# Nanobody replacements against the Dis3 S1 motif domain

The target is the S1 motif domain of exosome complex exonuclease Dis3 from Schizosaccharomyces pombe.

Target sequence: GQALKGGVAEEDAYVIKVFKNGFVVFIARFGLEGIVYTKSLSSVLEPNVEYVEDEYKLNIEIRDQPKPQTVQIQMFQQVRVRVTTVRDEHSGKQKVQITLV

Starting nanobody, numbered sequentially along the chain: EVQLVESGGGLVQPGGSLTLSCAASGSITGIDGMAWYRQAPGKKRELVAGIFGGGITLYMDSVKGRFTISRDNAKNSVYLQMNSLRAEDTAVYYCAARIRLRSGTKRLYWGQGTLVTVSS

Computed backbone of the complex, before any changes:
Amino acid sequence: GQALKGGVAEEDAYVIKVFKNGFVVFIARFGLEGIVYTKSLSSVLEPNVEYVEDEYKLNIEIRDQPKPQTVQIQMFQQVRVRVTTVRDEHSGKQKVQITLV
Amino acid sequence: EVQLVESGGGLVQPGGSLTLSCAASGSITGIDGMAWYRQAPGKKRELVAGIFGGGITLYMDSVKGRFTISRDNAKNSVYLQMNSLRAEDTAVYYCAARIRLRSGTKRLYWGQGTLVTVSS
Repeated sequence: GQALKGGVAEEDAYVIKVFKNGFVVFIARFGLEGIVYTKSLSSVLEPNVEYVEDEYKLNIEIRDQPKPQTVQIQMFQQVRVRVTTVRDEHSGKQKVQITLV
Repeated sequence: EVQLVESGGGLVQPGGSLTLSCAASGSITGIDGMAWYRQAPGKKRELVAGIFGGGITLYMDSVKGRFTISRDNAKNSVYLQMNSLRAEDTAVYYCAARIRLRSGTKRLYWGQGTLVTVSS
């Protein structure tokens, strides 16, 4: 499809699993699942993460800026993701990276 | 005050069929998604099938082609048609839904579970 022209696409996705340190999204357009780790939501400071296991929920405080921002992720939630294809130069194999937008 | 109520579990022979139903009741303004989970004795609860926004469905690999999830938005209900049942499908099946309340808050709710036993 057209979604990976230039190796990058923005897509709607649905949260289908939640872990202590991340969550899995399903991107229906591509039939892809991918893991998003909470550490990937910040570039400088590790986020503060509250995992509410019985509610399949993460409360994530991102502290990279003077005003901390809070992101809530829960099972069934629709999120916007960036899908990037990257070729691993060591192995030559394609890998798909998924990050929140 | 929001409740999910499952029904349709029971004892069935291998190769048989069952239909599970789950209805959401209470002060509901919307449902983001609904799913069936199952838990066998000594096992962790696992997603069996889900139906998400836009009618998007997802199935675990072991049930693809045998189970079908469907949703009746007017009745706030989800169904799981289970065909070609196997002994390994024996579990308590739970309905889950992410429900928007009148306040605008969205929360995850669980049913009480319904037992499915597949045994000759």

Every structure and outcome here is a computed view of the interface, not a laboratory measurement.

## Candidate 1

What happens to predicted affinity when Ala35→Trp and Arg107→Asp enter the starting binder, our first template?

Result: Predicted affinity falls sharply. The binder's Ala35, in CDR1, sits against target Phe76, while its Arg107, in CDR3, grazes target Gln74. Tryptophan may crowd Phe76, but the candidate has no reliable pose to check. The template stays.

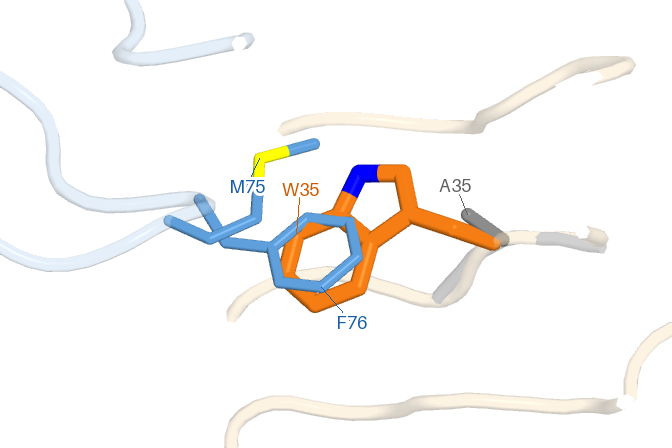
Ala35→Trp overlaid on the template's pose, with the old side chain gray, the new one orange, and target Met75 and Phe76 blue. These views use one predicted model apiece and draw its polar contacts as dashes; the text goes by what most predictions agree on, which may be fewer bonds.

## Candidate 2

Do Phe52→His and Arg98→Glu compromise predicted binding relative to the template?

Result: Yes, they are predicted to compromise it severely. In the template, CDR2's Phe52 meets target Tyr14, Ile16 and Phe76, while CDR3's Arg98 hydrogen-bonds to target Gln74 and lies against Phe76 and Gln77. The candidate cannot be placed confidently. A more polar ring and a carboxylate probably suit this greasy patch poorly.

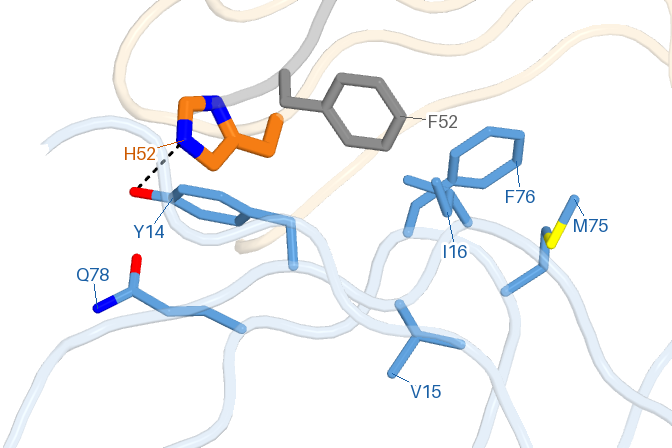
Phe52→His beside target Tyr14, Ile16 and Phe76.

## Candidate 3

Will Phe52→Val and Arg98→Tyr let the modelled binder engage the target more strongly?

Result: No, less strongly, by prediction. No dependable pose emerges. Valine may be too short to replace the ring's contacts with target Tyr14, Ile16 and Phe76, though tyrosine could share the blame.

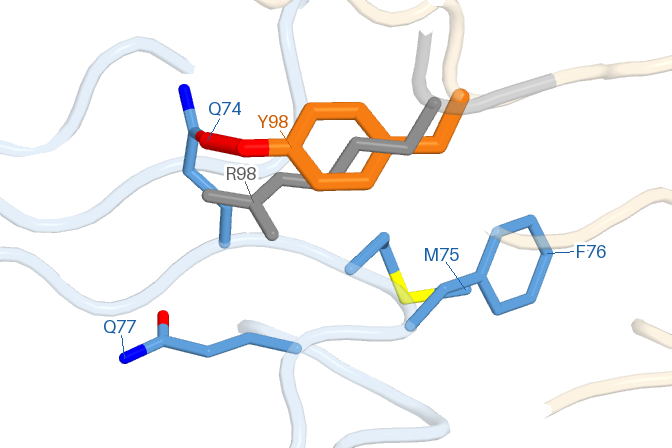
Arg98→Tyr near target Gln74, Phe76 and Gln77.

## Candidate 4

Do Phe52→Arg and Arg98→His reduce the binder's predicted affinity?

Result: Yes, they greatly reduce computed affinity. The pose is uncertain, but burying arginine's charge beside target Ile16 and Phe76 would plausibly be costly.

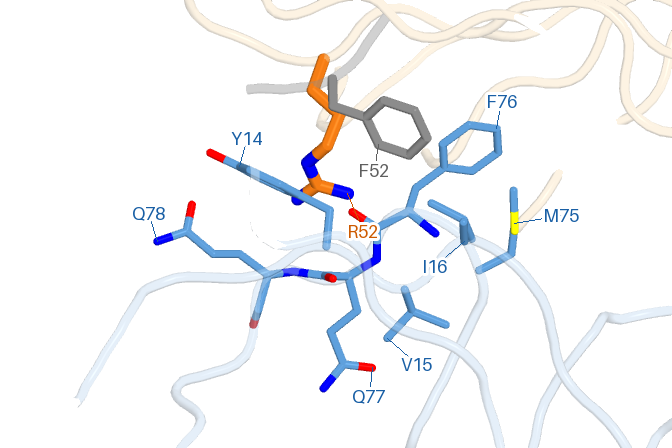
Phe52→Arg overlaid on the template's pose, by target Tyr14, Ile16 and Phe76.

## Candidate 5

Is the candidate with Leu58→Val and Leu108→Met a weaker or stronger predicted partner?

Result: Apparently neither, so the template stays. In CDR2, Val58 keeps target Phe26 but loses Ile16. In CDR3, Met108 keeps target Phe76 and trades Glu55 and Tyr56 for Met75. Binder Leu47 gains target Ile16, while binder Arg98 loses target Gln77. These gains and losses may cancel.

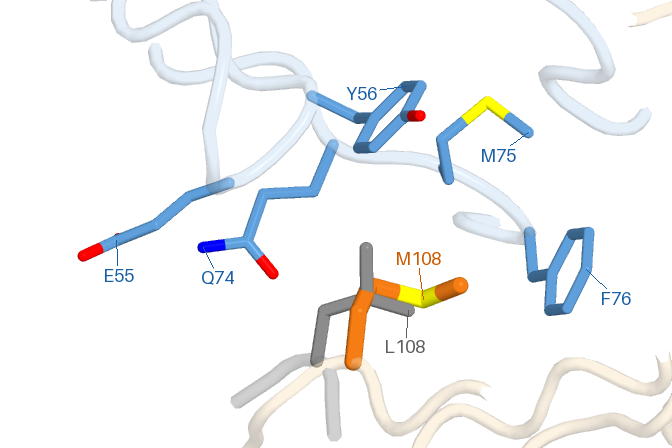
Leu108→Met among target Glu55, Tyr56, Met75 and Phe76.

## Candidate 6

What happens to computed affinity when Phe52→Pro and Ala97→Val are introduced?

Result: Computed affinity falls. Proline removes the binder's aromatic ring and may distort the CDR2 backbone. The template's Ala97, in CDR3, only brushes target Phe76. Without a trustworthy pose, the cause remains open.

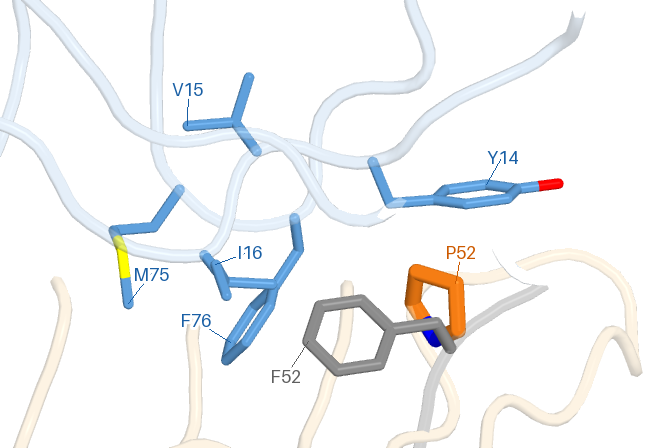
Phe52→Pro facing target Tyr14, Ile16 and Phe76.

## Candidate 7

Do Arg107→His and Leu108→Gln compromise modelled binding?

Result: Yes, modelled binding suffers badly. The template's Leu108 rests on target Glu55, Tyr56 and Phe76, whereas its Arg107 hardly reaches the target. A polar amide between those aromatic rings is the likelier problem, though no firm pose supports this.

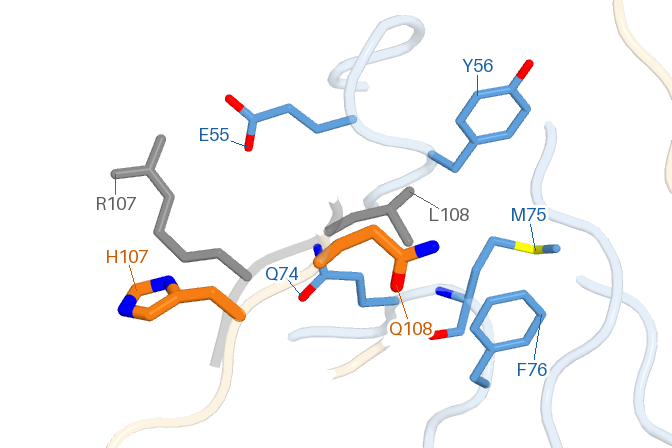
Leu108→Gln and Arg107→His near target Tyr56, Gln74 and Phe76.

## Candidate 8

Will Phe52→Met and Gly53→Tyr strengthen predicted engagement?

Result: No, the binder is expected to engage less strongly. Its placement is unresolved. Methionine is hydrophobic but lacks a flat ring, and tyrosine adds bulk where CDR2's Gly53 skims target Tyr14. Either could spoil the fit.

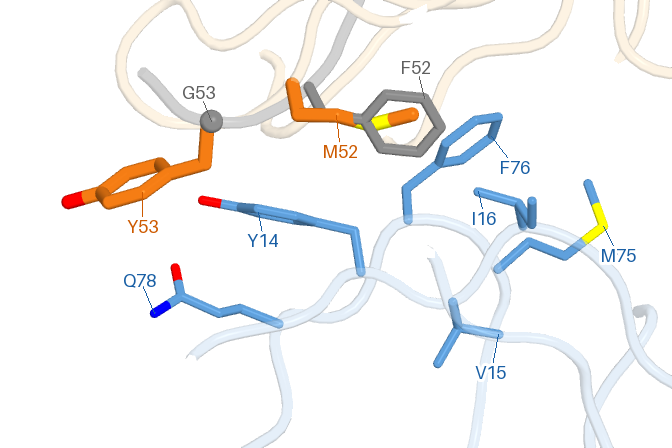
Phe52→Met and Gly53→Tyr beside target Tyr14, Ile16 and Phe76.

## Candidate 9

Do Gly33→Ala and Ile56→Val reduce the binder's computed affinity?

Result: No, they raise computed affinity, and this candidate becomes the template. In CDR1, Ala33 settles against target Phe76, which glycine only grazes. In CDR2, Val56 keeps target Ala28 and exchanges Phe26 for Tyr14, while binder Phe52 loses target Ile16. Alanine's methyl may fill a small gap, but neither replacement is tested alone.

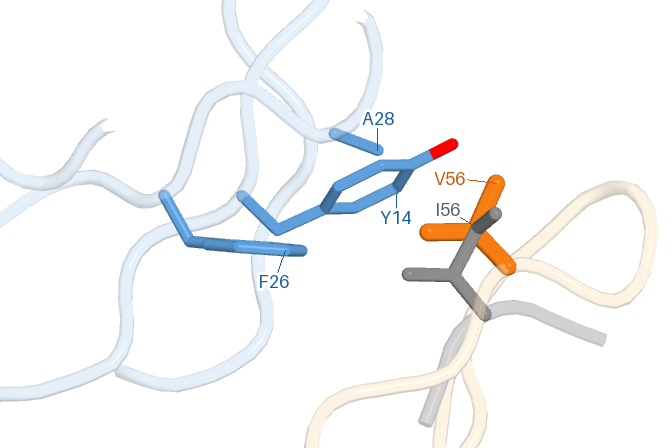
Ile56→Val with target Tyr14, Phe26 and Ala28.

## Candidate 10

Do Arg98→Gly and Leu108→Ile make a weaker or stronger modelled partner?

Result: Neither, it appears, and the template stays. Binder Gly98 gives up the hydrogen bond to target Gln74, and binder Ile108 retains target Tyr56, Met75 and Phe76 but not Gln74. The pose shifts: among other changes, framework Tyr37 gains a hydrogen bond to the target's Ile16 backbone, while framework Trp110 leaves target Tyr56. The new contacts may compensate for the missing arginine.

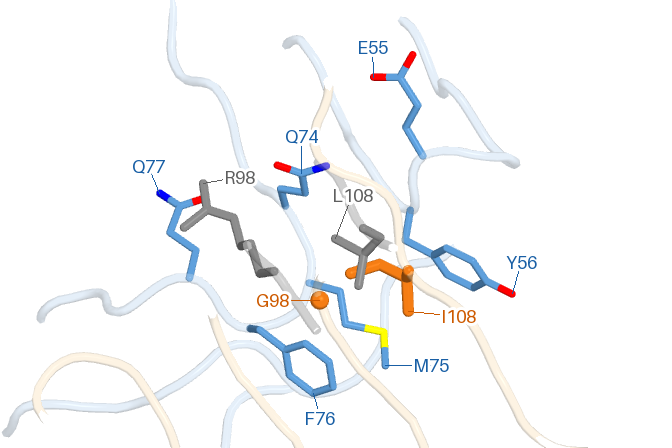
Leu108→Ile and Arg98→Gly near target Tyr56, Gln74 and Phe76.

## Candidate 11

What happens to predicted affinity with Leu58→Trp and Leu108→Met?

Result: Predicted affinity rises, and both replacements join the template. Binder Trp58 keeps target Ile16 and Phe26 and adds a hydrogen bond to Glu33. Binder Met108 holds target Met75 and Phe76 but releases Tyr56 and Gln74. Framework Tyr37 and Leu47 gain target Met75 and Phe76, respectively.

Since Met108 also appears in the neutral candidate 5, tryptophan, with its broad ring and NH donor, is the likelier contributor, although the templates differ.

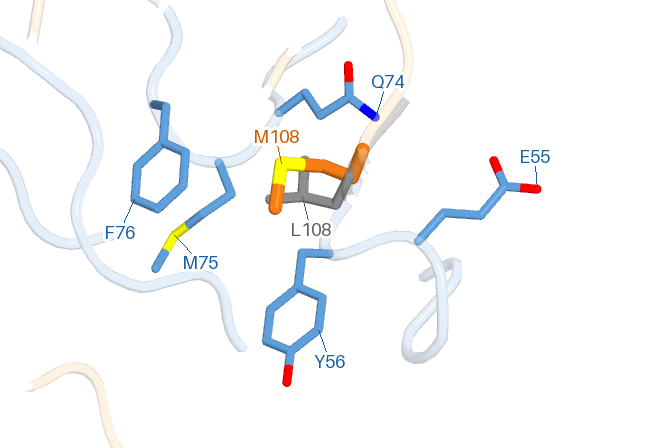
Leu108→Met beside target Tyr56, Gln74, Met75 and Phe76.

## Candidate 12

Do Phe52→Trp and Arg98→Leu compromise predicted binding relative to the template?

Result: No, they are a predicted improvement and are carried forward. Binder Trp52 retains target Tyr14 and Phe76, reaches Ile16, and hydrogen-bonds to the Phe76 backbone. Binder Leu98 loses arginine's hydrogen bond and its contact with target Gln77, but lies against Gln74 and Phe76. Together they may enclose the hydrophobic patch more fully.

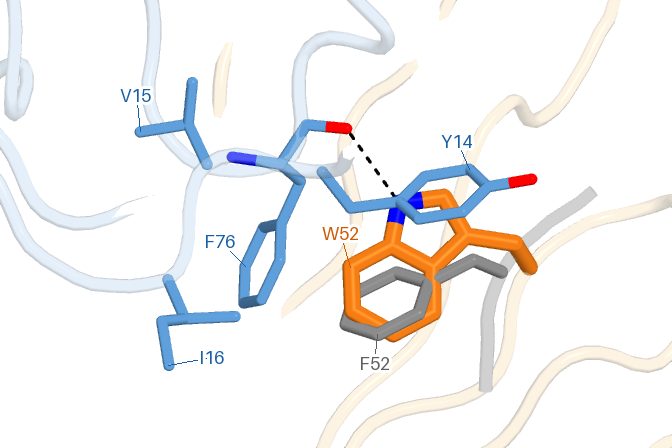
Phe52→Trp with target Tyr14, Ile16 and Phe76.

## Candidate 13

Will Ala35→Trp and Trp52→Phe let the modelled binder engage more strongly?

Result: No, far less strongly in the prediction. Binder Trp35 takes over target Tyr14, Ile16 and Phe76, while binder Phe52 sits by target Tyr14, Phe26 and Ala28, without the backbone hydrogen bond. The binder's Ala33, Met108 and Trp110 also lose contacts. Taken with candidate 1, this suggests that bulk at position 35 displaces its neighbours.

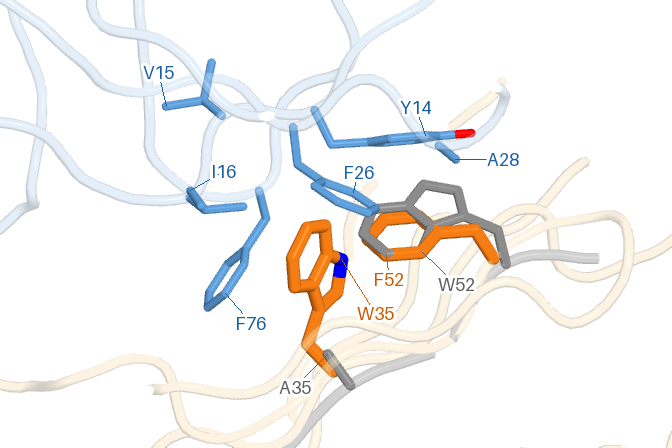
Trp52→Phe and Ala35→Trp, with the template overlaid on the new pose, near target Tyr14, Ile16, Phe26 and Phe76.

## Candidate 14

Do Trp58→Gln and Lys106→Arg reduce expected affinity?

Result: Yes, they reduce expected affinity. Binder Gln58 still touches target Phe26 and hydrogen-bonds to Glu33 but loses Ile16, and binder Trp52 loses its bond to the target backbone. CDR3 position 106 only skims target Gln74 with either residue. The bond to Glu33 seems insufficient without the large ring.

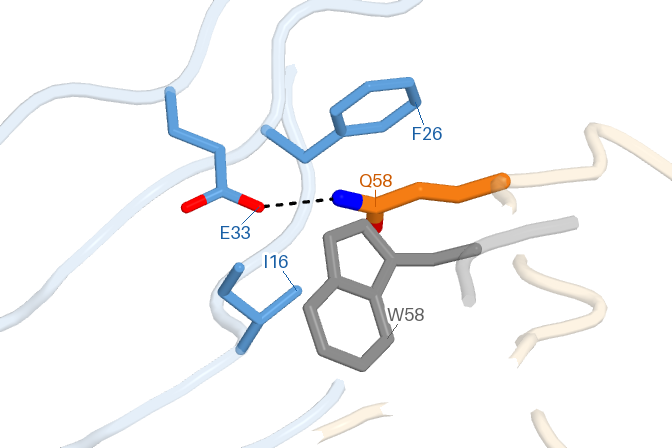
Trp58→Gln beside target Ile16, Phe26 and Glu33.

## Candidate 15

Is the candidate with Trp52→Val and Lys106→Tyr a weaker or stronger predicted partner?

Result: Weaker, the prediction suggests. Binder Val52 keeps target Tyr14 and Phe76 but loses Ile16 and the backbone hydrogen bond, while binder Tyr106 finds no lasting contact. As in candidate 3, valine probably covers too little of the patch.

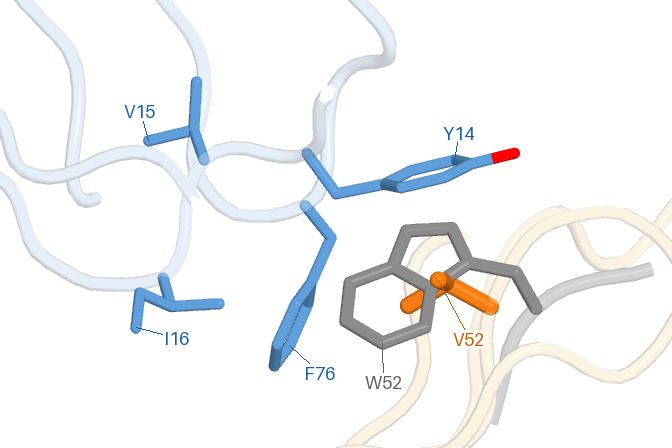
Trp52→Val facing target Tyr14, Ile16 and Phe76.

## Candidate 16

What happens to modelled affinity when Thr57→Phe and Trp58→Ile are introduced?

Result: Modelled affinity falls steeply. Binder Ile58 keeps target Phe26 but trades Ile16 and the Glu33 hydrogen bond for Tyr14 and Ala28. In CDR2, Phe57 loses threonine's faint contact with target Phe26. Framework Lys44 also approaches target Lys17, so charge repulsion may compound the loss of the tryptophan.

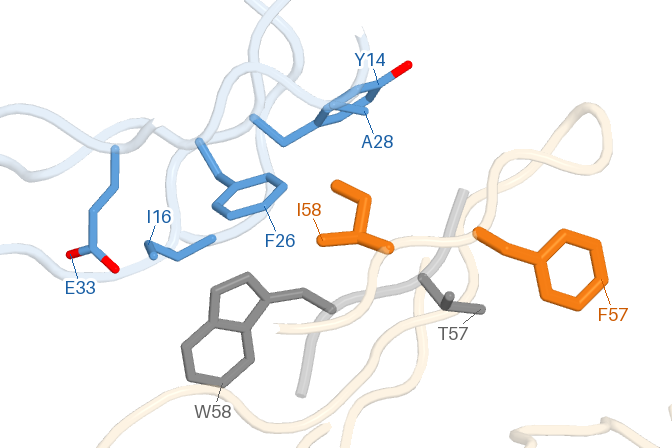
Trp58→Ile and Thr57→Phe among target Tyr14, Ile16, Phe26 and Glu33.

## Candidate 17

Do Ala33→Asp and Leu98→Phe compromise computed binding?

Result: Yes, computed binding weakens. Binder Asp33 still meets target Phe76, placing a charge against a nonpolar ring. Binder Phe98 only brushes target Gln74 and Met75, and the binder's Tyr37 and Met108 both leave target Phe76. Charge, bulk or both may open the enclosure around that ring.

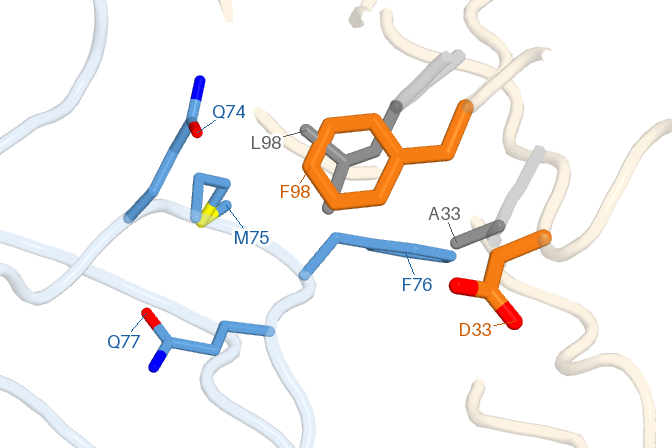
Leu98→Phe and Ala33→Asp near target Gln74, Met75 and Phe76.

## Candidate 18

Will Ala33→Leu and Thr57→Val strengthen predicted engagement?

Result: No, predicted engagement is much weaker. Binder positions 33 and 57 keep their contact with target Phe76 and light touch on Phe26, respectively. However, binder Trp52 loses target Ile16, and binder Met108 loses target Met75. Leucine may wedge the surfaces apart, but these modest changes do not fully explain so large a drop.

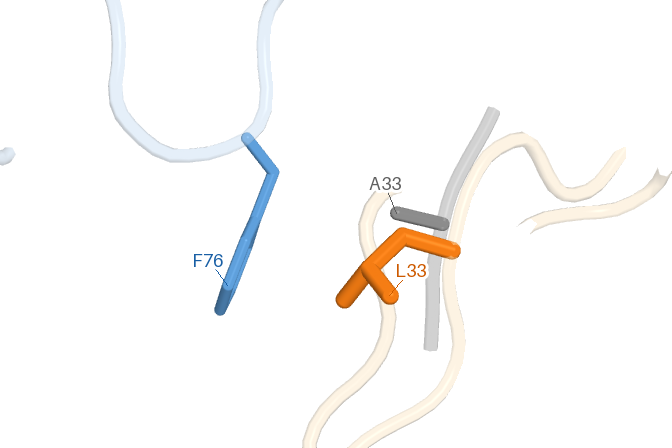
Ala33→Leu beside target Phe76.

## Candidate 19

Do Trp58→Arg and Leu98→Asp reduce the binder's predicted affinity?

Result: Yes, they reduce predicted affinity drastically. No convincing pose is found. Arginine could in principle pair with target Glu33, but both replacements put charge where the template covers hydrophobic target residues (Ile16, Phe26 and Phe76), which is probably unfavorable.

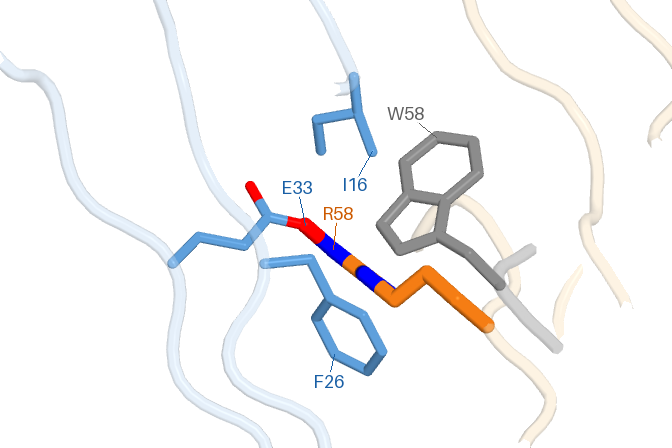
Trp58→Arg near target Ile16, Phe26 and Glu33.

## What this target wants from a binder

The best design is candidate 12, predicted to bind far better than the start, with a confidently modelled interface. It carries Gly33→Ala, Phe52→Trp, Ile56→Val, Leu58→Trp, Arg98→Leu and Leu108→Met.

Final sequence: EVQLVESGGGLVQPGGSLTLSCAASGSITGIDAMAWYRQAPGKKRELVAGIWGGGVTWYMDSVKGRFTISRDNAKNSVYLQMNSLRAEDTAVYYCAALIRLRSGTKRMYWGQGTLVTVSS

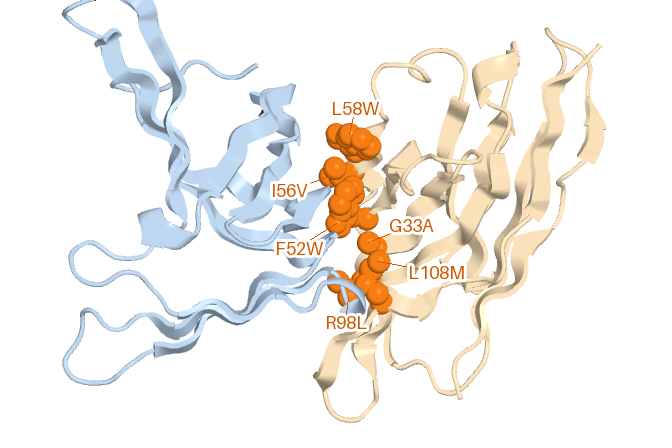
The final complex, with the target pale blue, the binder pale orange, and side chains that differ from the start as orange spheres.

The predictions favor a largely hydrophobic enclosure for target Phe76. The binder builds it from small alanines at 33 and 35, medium-sized Leu98 and Met108, framework Tyr37 and Leu47, and Trp52. Around it, binder Val56 meets target Tyr14, and binder Trp110 meets target Tyr56.

They also favor tryptophan at binder positions 52 and 58, where it combines broad coverage with hydrogen bonding. The first spans target Tyr14, Ile16 and Phe76 and bonds to the Phe76 backbone. The second covers target Ile16 and Phe26 and bonds to Glu33. A hydrogen bond to target Gln74 appears dispensable.

The predictions disfavor bulk at binder positions 33 and 35, smaller or charged substitutes for either tryptophan, acidic residues at 33 or 98, and glutamine at 108. Because every candidate pairs its replacements, each preference at a single position remains an inference.